A phenylalanine on a short target helix lies at the centre of this binding site, with leucines and other aromatic rings nearby and acidic side chains along one edge. The target is a bacterial HTH cro/C1-type domain-containing protein, and the binder is a 75-residue minibinder with two helices joined by an acidic loop.

Target sequence: MNTKEVFGKRFKEIRKKFGYTQDKMAEIAGIEPQSISKIESGKNFPLLSNLDKIATKLGISLEDFFDYKHIETDENMRTEIVEIFDSLNIQDKQKLLRLARVLKI

Starting binder: SEIIRKNLDQLAKMRSSLRFFREVMREMLEGGGDDDDDEEYESSEEALAIYEKHYKKQKKRIKKLRKKLLKELDQ

Folding the sequences together gives this model.
């Protein structure tokens, strides 16, 4: 997923958390419903000033739209772990494996 | 312990969120707002001011949580 798609998915998640339709969210934001649809489908970013206004009206922080933890997939985590492992010397590979075993139930 | 693990998870989340915020901002500024629709414009200066305010705020929160975590590890 590209950056716009990732953002759009988070934007939709917040809208649904408040139980709002796209039309209601557009009303709160003071923009067209088509603009909400484009944002959520990953076609557009909103203006940052409009995003700030939306956050204020919803009673949340602007930063809530950038909560990234739901973007991390198992495949991405696995790829990163492999890259880290491959970059380590043998002593640090052994340390990493020991730490991983601690987390294993 | 469980408190340390939760604080580590929160710190990682905040750092990832801040990195994502930077990436979105970079794309907004590089994109130049070239849509042919009737959408409103905001100036680069306006967008940057909003960005810097929130970026500084989040960096402070990350620093504070990091300090708290370091104290907990000393116990």
């Amino acid at each position: 997923m590209n950056t716009k798609e990732v953002f759009g998915k988070r934007f939709k998640e917040i809208r649904k958390k408040f139980g709002y339709t796209q039309d209601k969210m557009a009303e709160i934001a003071g923009i067209e419903p088509q603009s909400i649809s484009k944002i959520e489908s990953g076609k557009n970013f909103p203006l940052l000033s409009n995003l700030d206004k939306i956050a204020t009206k919803l009673g949340i922080s602007l930063e809530d739209f950038f909560d990234y933890k739901h973007i991390e997939t198992d495949e991405n985590m696995r790829t990163e772990i492999v890259e880290i492992f491959d970059s380590l010397n043998i002593q640090d590979k052994q340390k990493l494996l020991r730490l991983a075993r601690v987390l294993k139930i | 312990s469980e408190i340390i693990r939760k604080n580590l998870d929160q710190l990682a989340k905040m750092r990832s969120s801040l990195r994502f915020f930077r990436e979105v901002m970079r794309e907004m500024l590089e994109g130049g707002g070239d849509d042919d629709d009737d959408e409103e414009y905001e100036s680069s200066e306006e967008a940057l001011a909003i960005y810097e305010k929130h970026y500084k705020k989040q960096k402070k929160r990350i620093k504070k949580l990091r300090k708290k975590l370091l104290k907990e590890l000393d116990q």

All structures and binding changes here are computed predictions, not experimental observations.

At the start, the binder's first helix sets Phe20, Phe21 and Val24 against that central residue, target Phe66. Its loop lies along target Leu47, Leu48 and Ser49, and its second helix reaches target Leu48 and Glu63. Each mutant is made from the best design so far and compared with it, and replacements are carried forward only when the prediction improves.

The E23H, E40M, E42F mutant should bind the target far less avidly than the starting design, by prediction. Binder Glu23 only grazes target Thr3, but in the loop Glu40 rests on target Leu47, and Glu42 hydrogen bonds to target Ser49 and the backbone around it. A phenyl ring cannot make those bonds, which is one plausible cause, although the mutant cannot be placed reliably on the target.

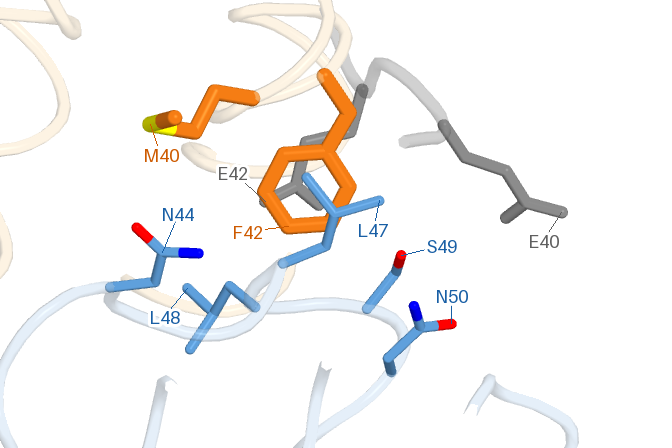
E42F and E40M overlaid on the earlier pose near target Leu47, Leu48 and Ser49, with old side chains gray, new ones orange and target residues blue. The close-ups each come from a single predicted structure, whose polar contacts are dashed; a bond that most other predictions lack is treated as absent in the text.

Predicted binding with S16A, F20S, D35T and I50W worsens sharply. Binder Ser16 and Asp35 have little or no contact, whereas Phe20 nestles among target Thr3, Val6, Phe7, Phe66 and Tyr68, and binder Ile50 meets target Leu48 and Ser49. Serine may leave the aromatic patch uncovered, and tryptophan may crowd its neighbours, but no dependable bound structure emerges to tell us.

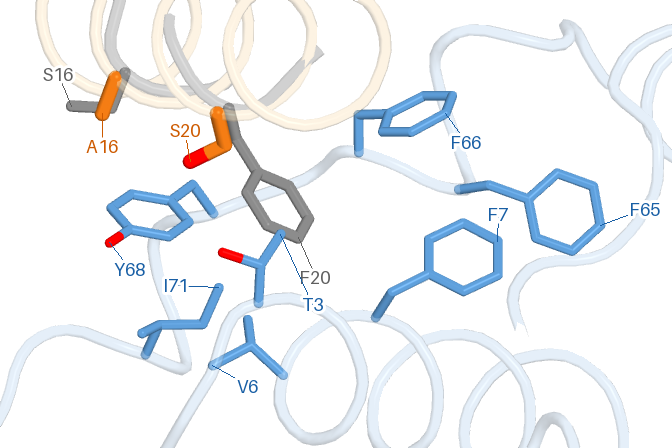
F20S and S16A overlaid on the earlier pose near target Phe7, Phe66 and Tyr68.

The F20R, E39H mutant shows essentially unchanged binding in the model. Binder Arg20 lies against target Phe66 and Tyr68 and hydrogen bonds to their backbone, so polar bonds may compensate for the lost ring. Loop position 39 has no lasting contact before or after. Elsewhere, binder Arg5 gains target Val102 while binder His54 releases target Glu63. Neither replacement is kept.

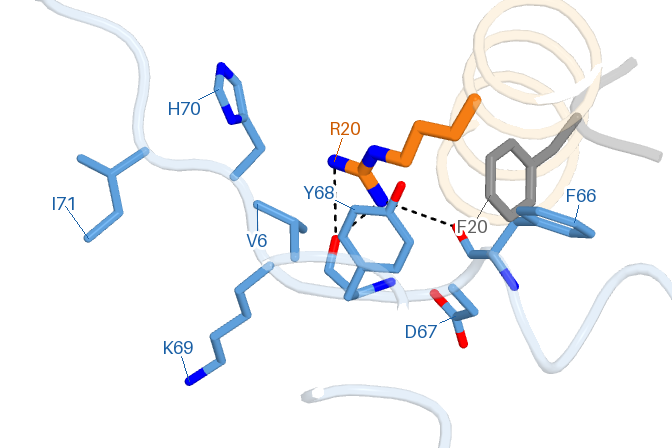
F20R beside target Val6, Phe66 and Tyr68.

With K13Y and S17R, both in the first helix, the modelled interaction is about as strong as before. Binder position 13 trades its salt bridge to target Asp67 for a hydrogen bond. Binder position 17 gives up a bond to the backbone of target Phe66, but arginine stretches across target Glu63, Phe66 and Asp67 and pairs with Asp64. Gains and losses on this acidic edge appear to cancel, and the starting design stays.

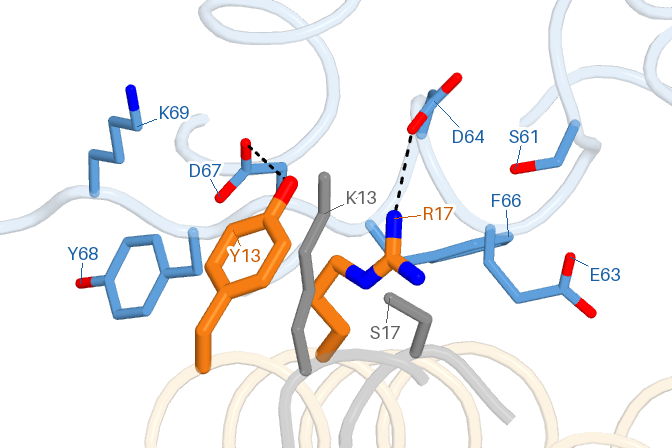
S17R and K13Y beside target Glu63, Asp64, Phe66 and Asp67.

Should the binder carry S16G and E42A, its affinity is expected to fall. Binder Ala42 merely brushes target Leu47 and Ser49, without the hydrogen bonds that glutamate makes there. Binder Gly16 loses a faint contact with target Tyr68, and glycine also tends to loosen a helix, so either replacement could be responsible.

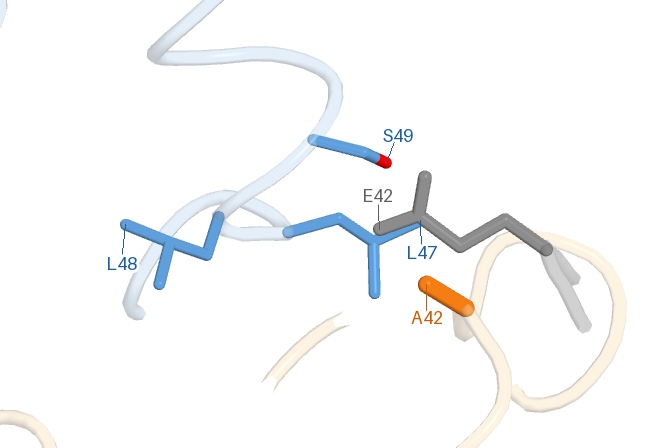
E42A beside target Leu47, Leu48 and Ser49.

The prediction for F21N with E27V is strongly affinity-reducing. In the first helix, binder Phe21 sits against target Leu62 and Phe66, while binder Glu27 hydrogen bonds to target Thr3 and leans on Phe45. The mutant has no trustworthy placement, but a likely explanation is a double mismatch: a polar amide faces a greasy surface, and valine cannot supply the side-chain hydrogen bond.

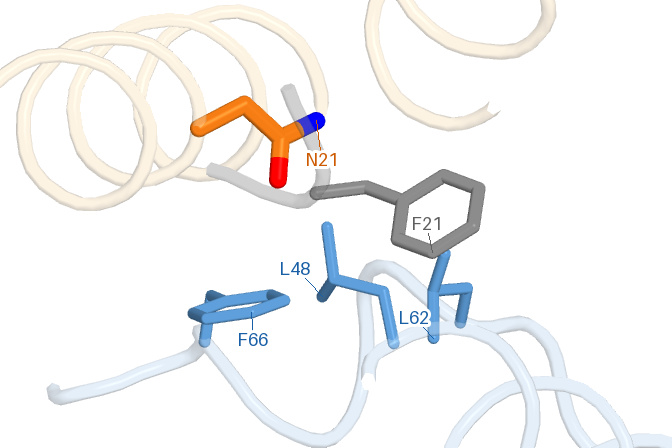
F21N beside target Leu48, Leu62 and Phe66.

The S16N, S17M mutant is predicted to bind more avidly than the starting design. Binder Met17 exchanges serine's hydrogen bond for a broad contact across target Glu63, Phe66 and Asp67, and binder Asn16 lightly touches target Phe66 and Tyr68. Methionine's flexible, nonpolar chain probably suits the central ring. Arginine reaches the same residues without a net gain, so reach alone seems insufficient, and Asn16 may share the credit. Both replacements enter the best design so far.

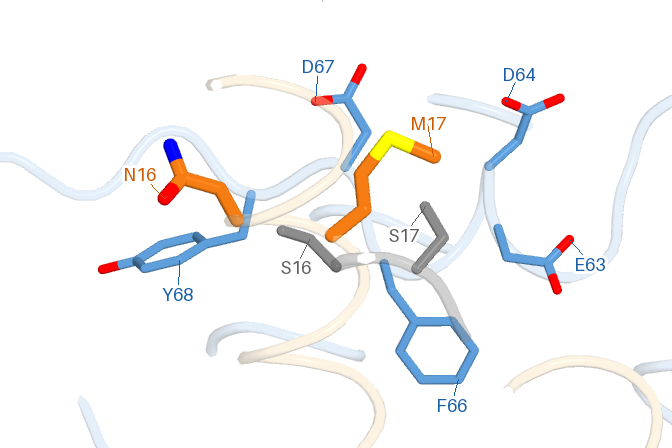
S17M and S16N beside target Glu63, Phe66, Asp67 and Tyr68.

Computed binding with I4K, E39F and L73A worsens. Binder positions 4 and 39 have no stable contact in either form. Near the end of the second helix, Ala73 still meets target Leu99, but its backbone no longer bonds to target Arg98. Binder Phe21 also leaves target Leu62, and a new salt bridge from binder Arg19 to target Glu80 apparently does not make up the difference.

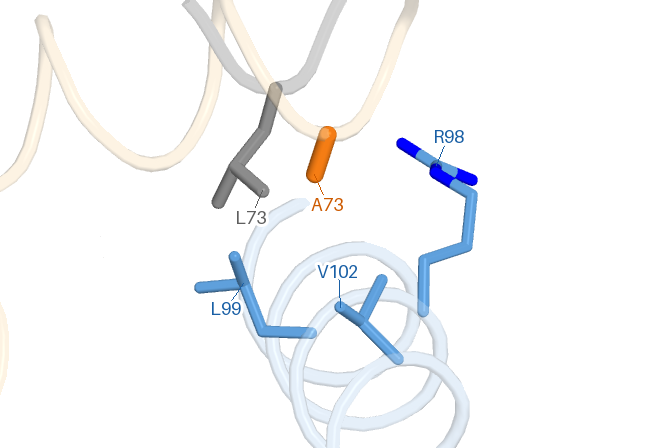
L73A beside target Arg98, Leu99 and Val102.

The E39D, E40L, Y51R mutant shows greatly reduced binding in the model. Beforehand, binder Glu39 is free, Glu40 rests on target Leu47, and binder Tyr51 skims target Leu48. These modest contacts do not explain so large a loss, and the mutant yields no reliable complex to inspect.

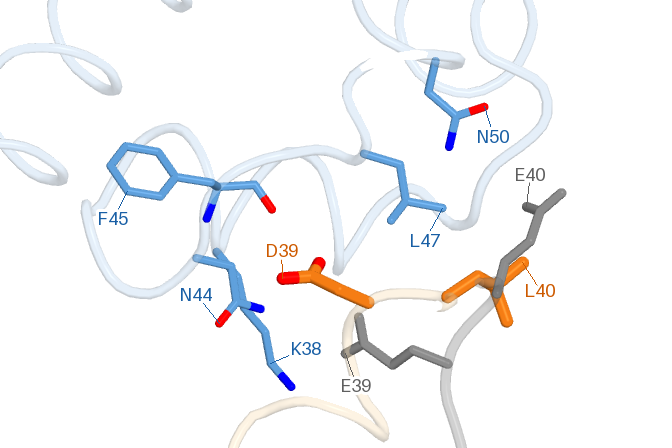
E40L and E39D near target Lys38, Phe45 and Leu47.

Due to M17R, M28I, E42T and H54Y, the predicted interaction is severely undermined. All of these binder positions are engaged: Met17 with target Phe66 and its acidic neighbours, Met28 with target Phe45, Glu42 with target Leu47 to Ser49, and His54 through hydrogen bonds with target Asp52 and Glu63. No convincing bound arrangement remains. Since Arg17 is tolerated alongside K13Y, suspicion falls at least as much on the others, including a threonine perhaps too short to replace glutamate.

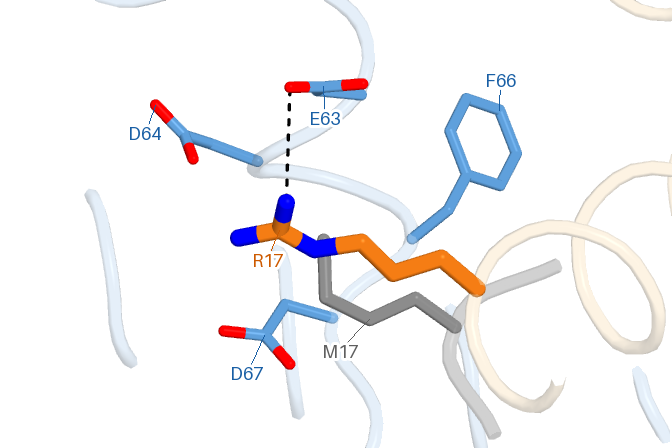
M17R beside target Glu63, Asp64, Phe66 and Asp67.

Should the binder carry I4Y, E39A, E40L and Q58K, its predicted affinity will fall steeply. Binder Tyr4 stays clear of the target, Ala39 grazes target Leu47, and binder Leu40 covers target Phe45 as well as Leu47. However, binder Lys58 loses glutamine's contact with target Glu63 despite their opposite charges. The whole binder shifts, its Lys13 changes salt-bridge partner, and its Met17 parts from target Glu63 and Asp67. An added hydrophobic contact can evidently come with greater costs elsewhere.

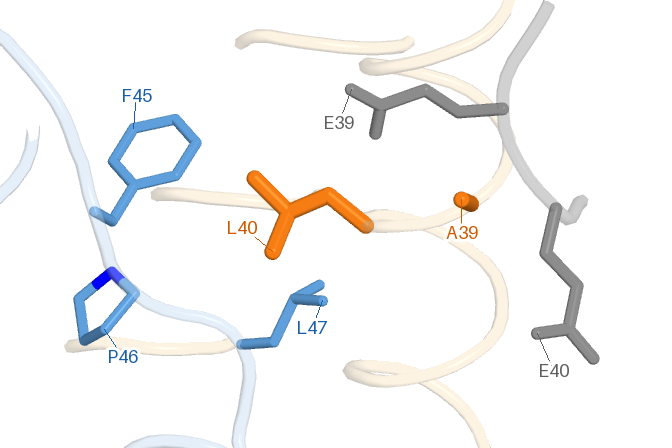
E40L and E39A near target Phe45, Pro46 and Leu47, with the old binder overlaid on the new pose.

Y41F with L69A is computed to be affinity-reducing. Either ring at binder position 41 just reaches target Leu47, and binder position 69 makes no lasting contact, so the local picture offers no explanation. Farther away, binder Phe21 again leaves target Leu62, while binder Arg19 and Leu73 gain contacts with target Glu80 and Arg98, respectively.

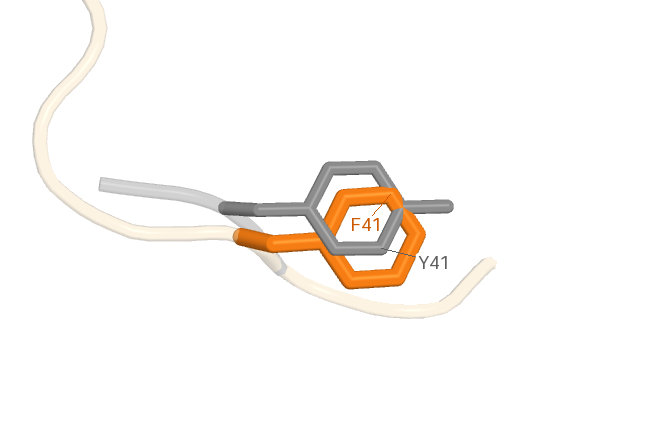
Y41F, with no target residue close enough to be drawn.

The L8A, L29R, E40S mutant is expected to bind more avidly than the best design so far. Locally, contact shrinks: binder Ala8 lets go of target Leu99, binder Ser40 only skims target Leu47, and binder position 29 remains unengaged. The gain may instead come from a shift of the whole binder. Its Asp9 now pairs with target Lys69, and its Lys13 moves its salt bridge from target Asp67 to Asp64 and lies over Phe66. The same salt bridges appear in the unfavorable mutant containing Q58K, however, so they cannot be the whole explanation. All three replacements are carried forward.

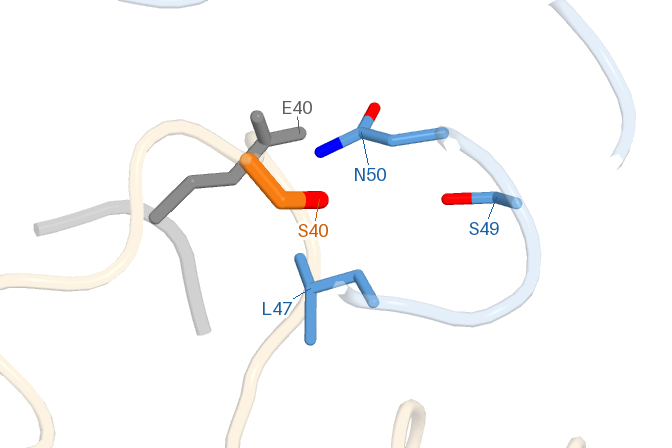
E40S beside target Leu47, Ser49 and Asn50.

Modelled binding with M17V and F20L worsens drastically. In the shifted arrangement, binder Met17 covers target Leu62, Glu63 and Phe66, and binder Phe20 fits among target Thr3, Phe7, Phe45, Pro46 and Phe66. Shrinking both probably strips cover from the central ring, and branched valine is less comfortable in a helix, though the mutant's position is too uncertain to confirm this.

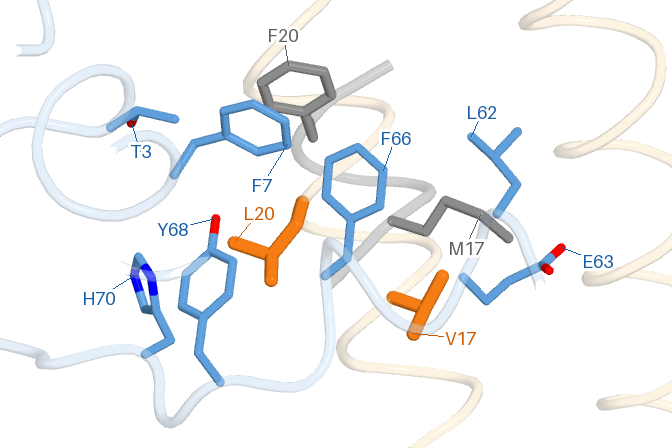
F20L and M17V beside target Phe7, Leu62, Glu63 and Phe66.

The F20L, F21V, I50T mutant shows reduced predicted binding. Here, with Met17 retained, binder Leu20 still reaches target Thr3, Phe7, Phe45 and Phe66, and adds Lys4. Binder Val21 and Thr50, by contrast, both lose hold of target Leu48. Leucine thus seems a partial substitute for the ring, and uncovering target Leu48 may contribute to the loss.

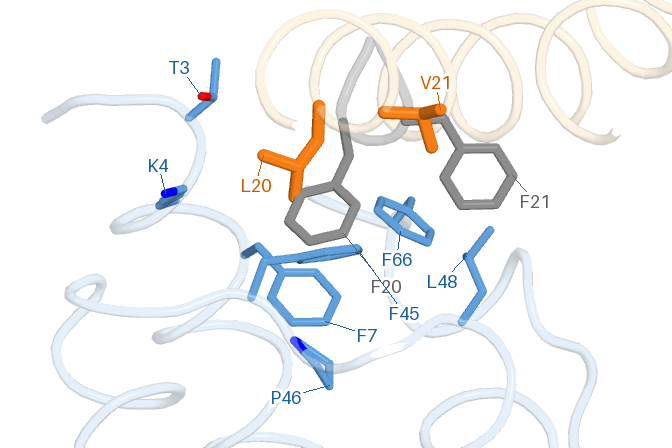
F20L and F21V beside target Phe7, Phe45, Leu48 and Phe66.

Due to V24L, D37K, A47P and Y51W, the computed interaction is badly undermined. Binder Leu24 stays on target Phe45, and binder Lys37 brushes target Asn44. Binder Trp51 meets target Phe45 and Leu48 but lacks tyrosine's hydrogen bond to the backbone of target Pro46. The binder moves, taking its Phe20 off target Pro46 and its Ile50 off target Leu48. Extra bulk around target Phe45 could drive this, as could binder Pro47 distorting the second helix.

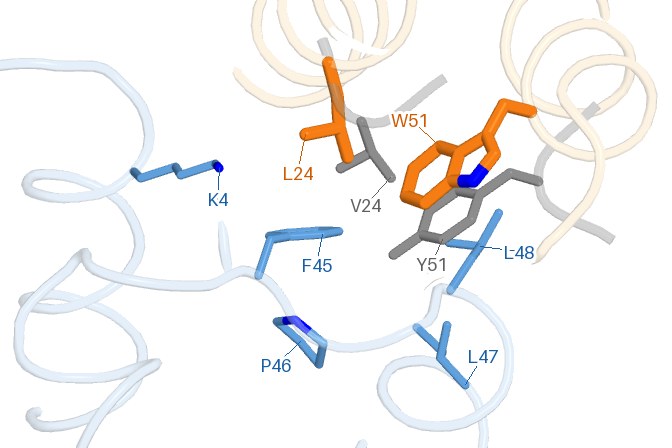
Y51W and V24L beside target Phe45, Pro46 and Leu48.

Should the binder carry K13R and F20Y, its affinity is predicted to drop a long way. Both replacements look conservative, yet no credible complex results. Arginine could in principle preserve binder Lys13's salt bridge to target Asp64. Tyrosine would push a hydroxyl on a rigid ring toward target Phe7, Phe45 and Phe66, where it may find no partner. That makes it the likelier culprit, though it is not tested alone.

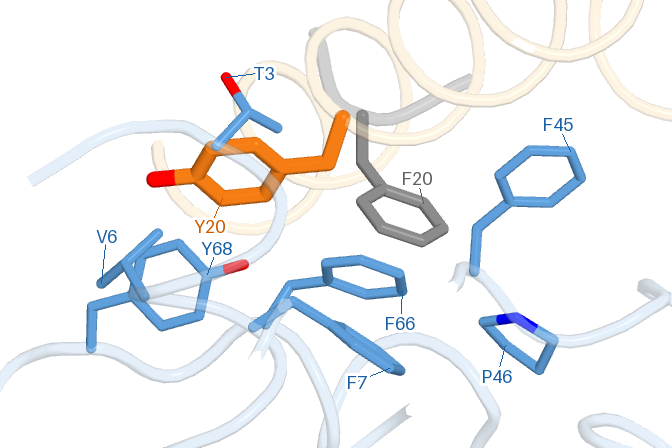
F20Y overlaid on the earlier pose near target Phe7, Phe45, Pro46 and Phe66.

The prediction for K13H with E23N is affinity-reducing. Binder His13 still lies against target Glu63, Phe66 and Asp67, but the salt bridge to target Asp64 disappears, as fits a shorter, mostly neutral side chain. Binder Asn23 adds a hydrogen bond to target Thr3, and some packing is gained elsewhere, but the lost charge pair may count for more.

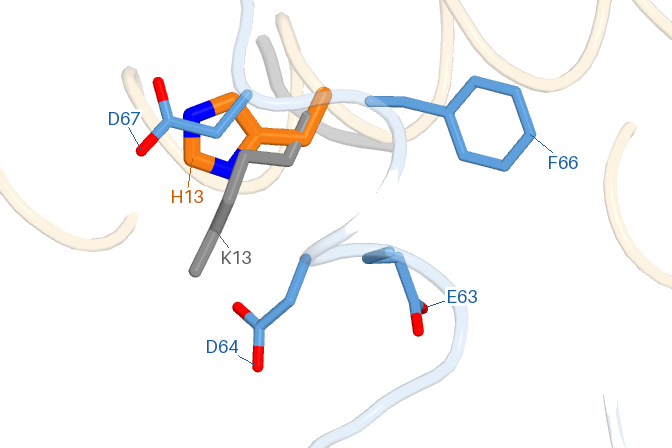
K13H beside target Glu63, Asp64, Phe66 and Asp67.

The M14L, V24A, S44K, I50S mutant is predicted to bind more avidly than the best design so far. Binder Ala24 keeps contact with target Phe45, binder Leu14 and Ser50 lightly touch target Glu63 and Leu48, respectively, and binder Lys44 is unengaged. New contacts arise elsewhere: binder Gln10 hydrogen bonds to target Glu63, binder Glu23 reaches target Phe45, and binder Asp38 meets target Gln34. Smaller side chains may let the binder settle closer, though no single replacement can be credited. All four are kept.

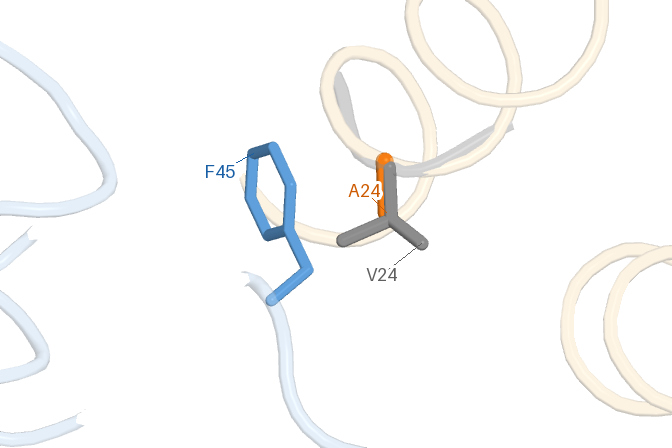
V24A beside target Phe45.

This mutant is the best design overall, and its predicted binding is far better than that of the start. It carries L8A, M14L, S16N, S17M, V24A, L29R, E40S, S44K and I50S.

Final binder: SEIIRKNADQLAKLRNMLRFFREAMREMREGGGDDDDDESYESKEEALASYEKHYKKQKKRIKKLRKKLLKELDQ

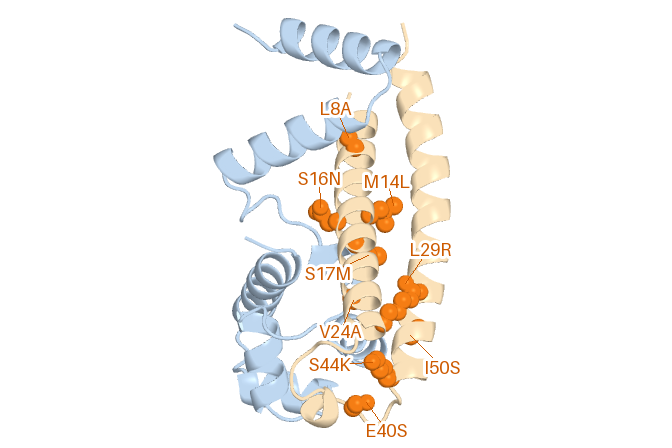
The whole final complex, with the target pale blue, the binder pale orange and the side chains that differ from the start as orange spheres.

For this target, the predictions favor a nonpolar core on the binder's first helix: Met17 and Phe20 around target Phe66, Phe21 on target Leu48, and a small residue at binder position 24 against target Phe45. Arginine is tolerated at binder position 20 in the starting design, where it finds backbone partners, whereas mutants containing serine, leucine or tyrosine there fare worse.

Around that core, they favor polar side chains with specific partners: binder Asn16 and Tyr51 bonding to the target backbone, binder Glu42 to target Ser49, and binder Gln10 and Lys13 along the acidic edge. In the final model, binder Asp34, Asp38 and Glu39 also fasten the loop near target Ser35, Lys38 and Asn50.

The predictions discourage replacing binder Glu42, Phe21 or Tyr51, putting a large hydrophobic residue at binder position 40, and introducing glycine or proline into the helices. Since every mutant combines several replacements, each of these preferences remains an inference.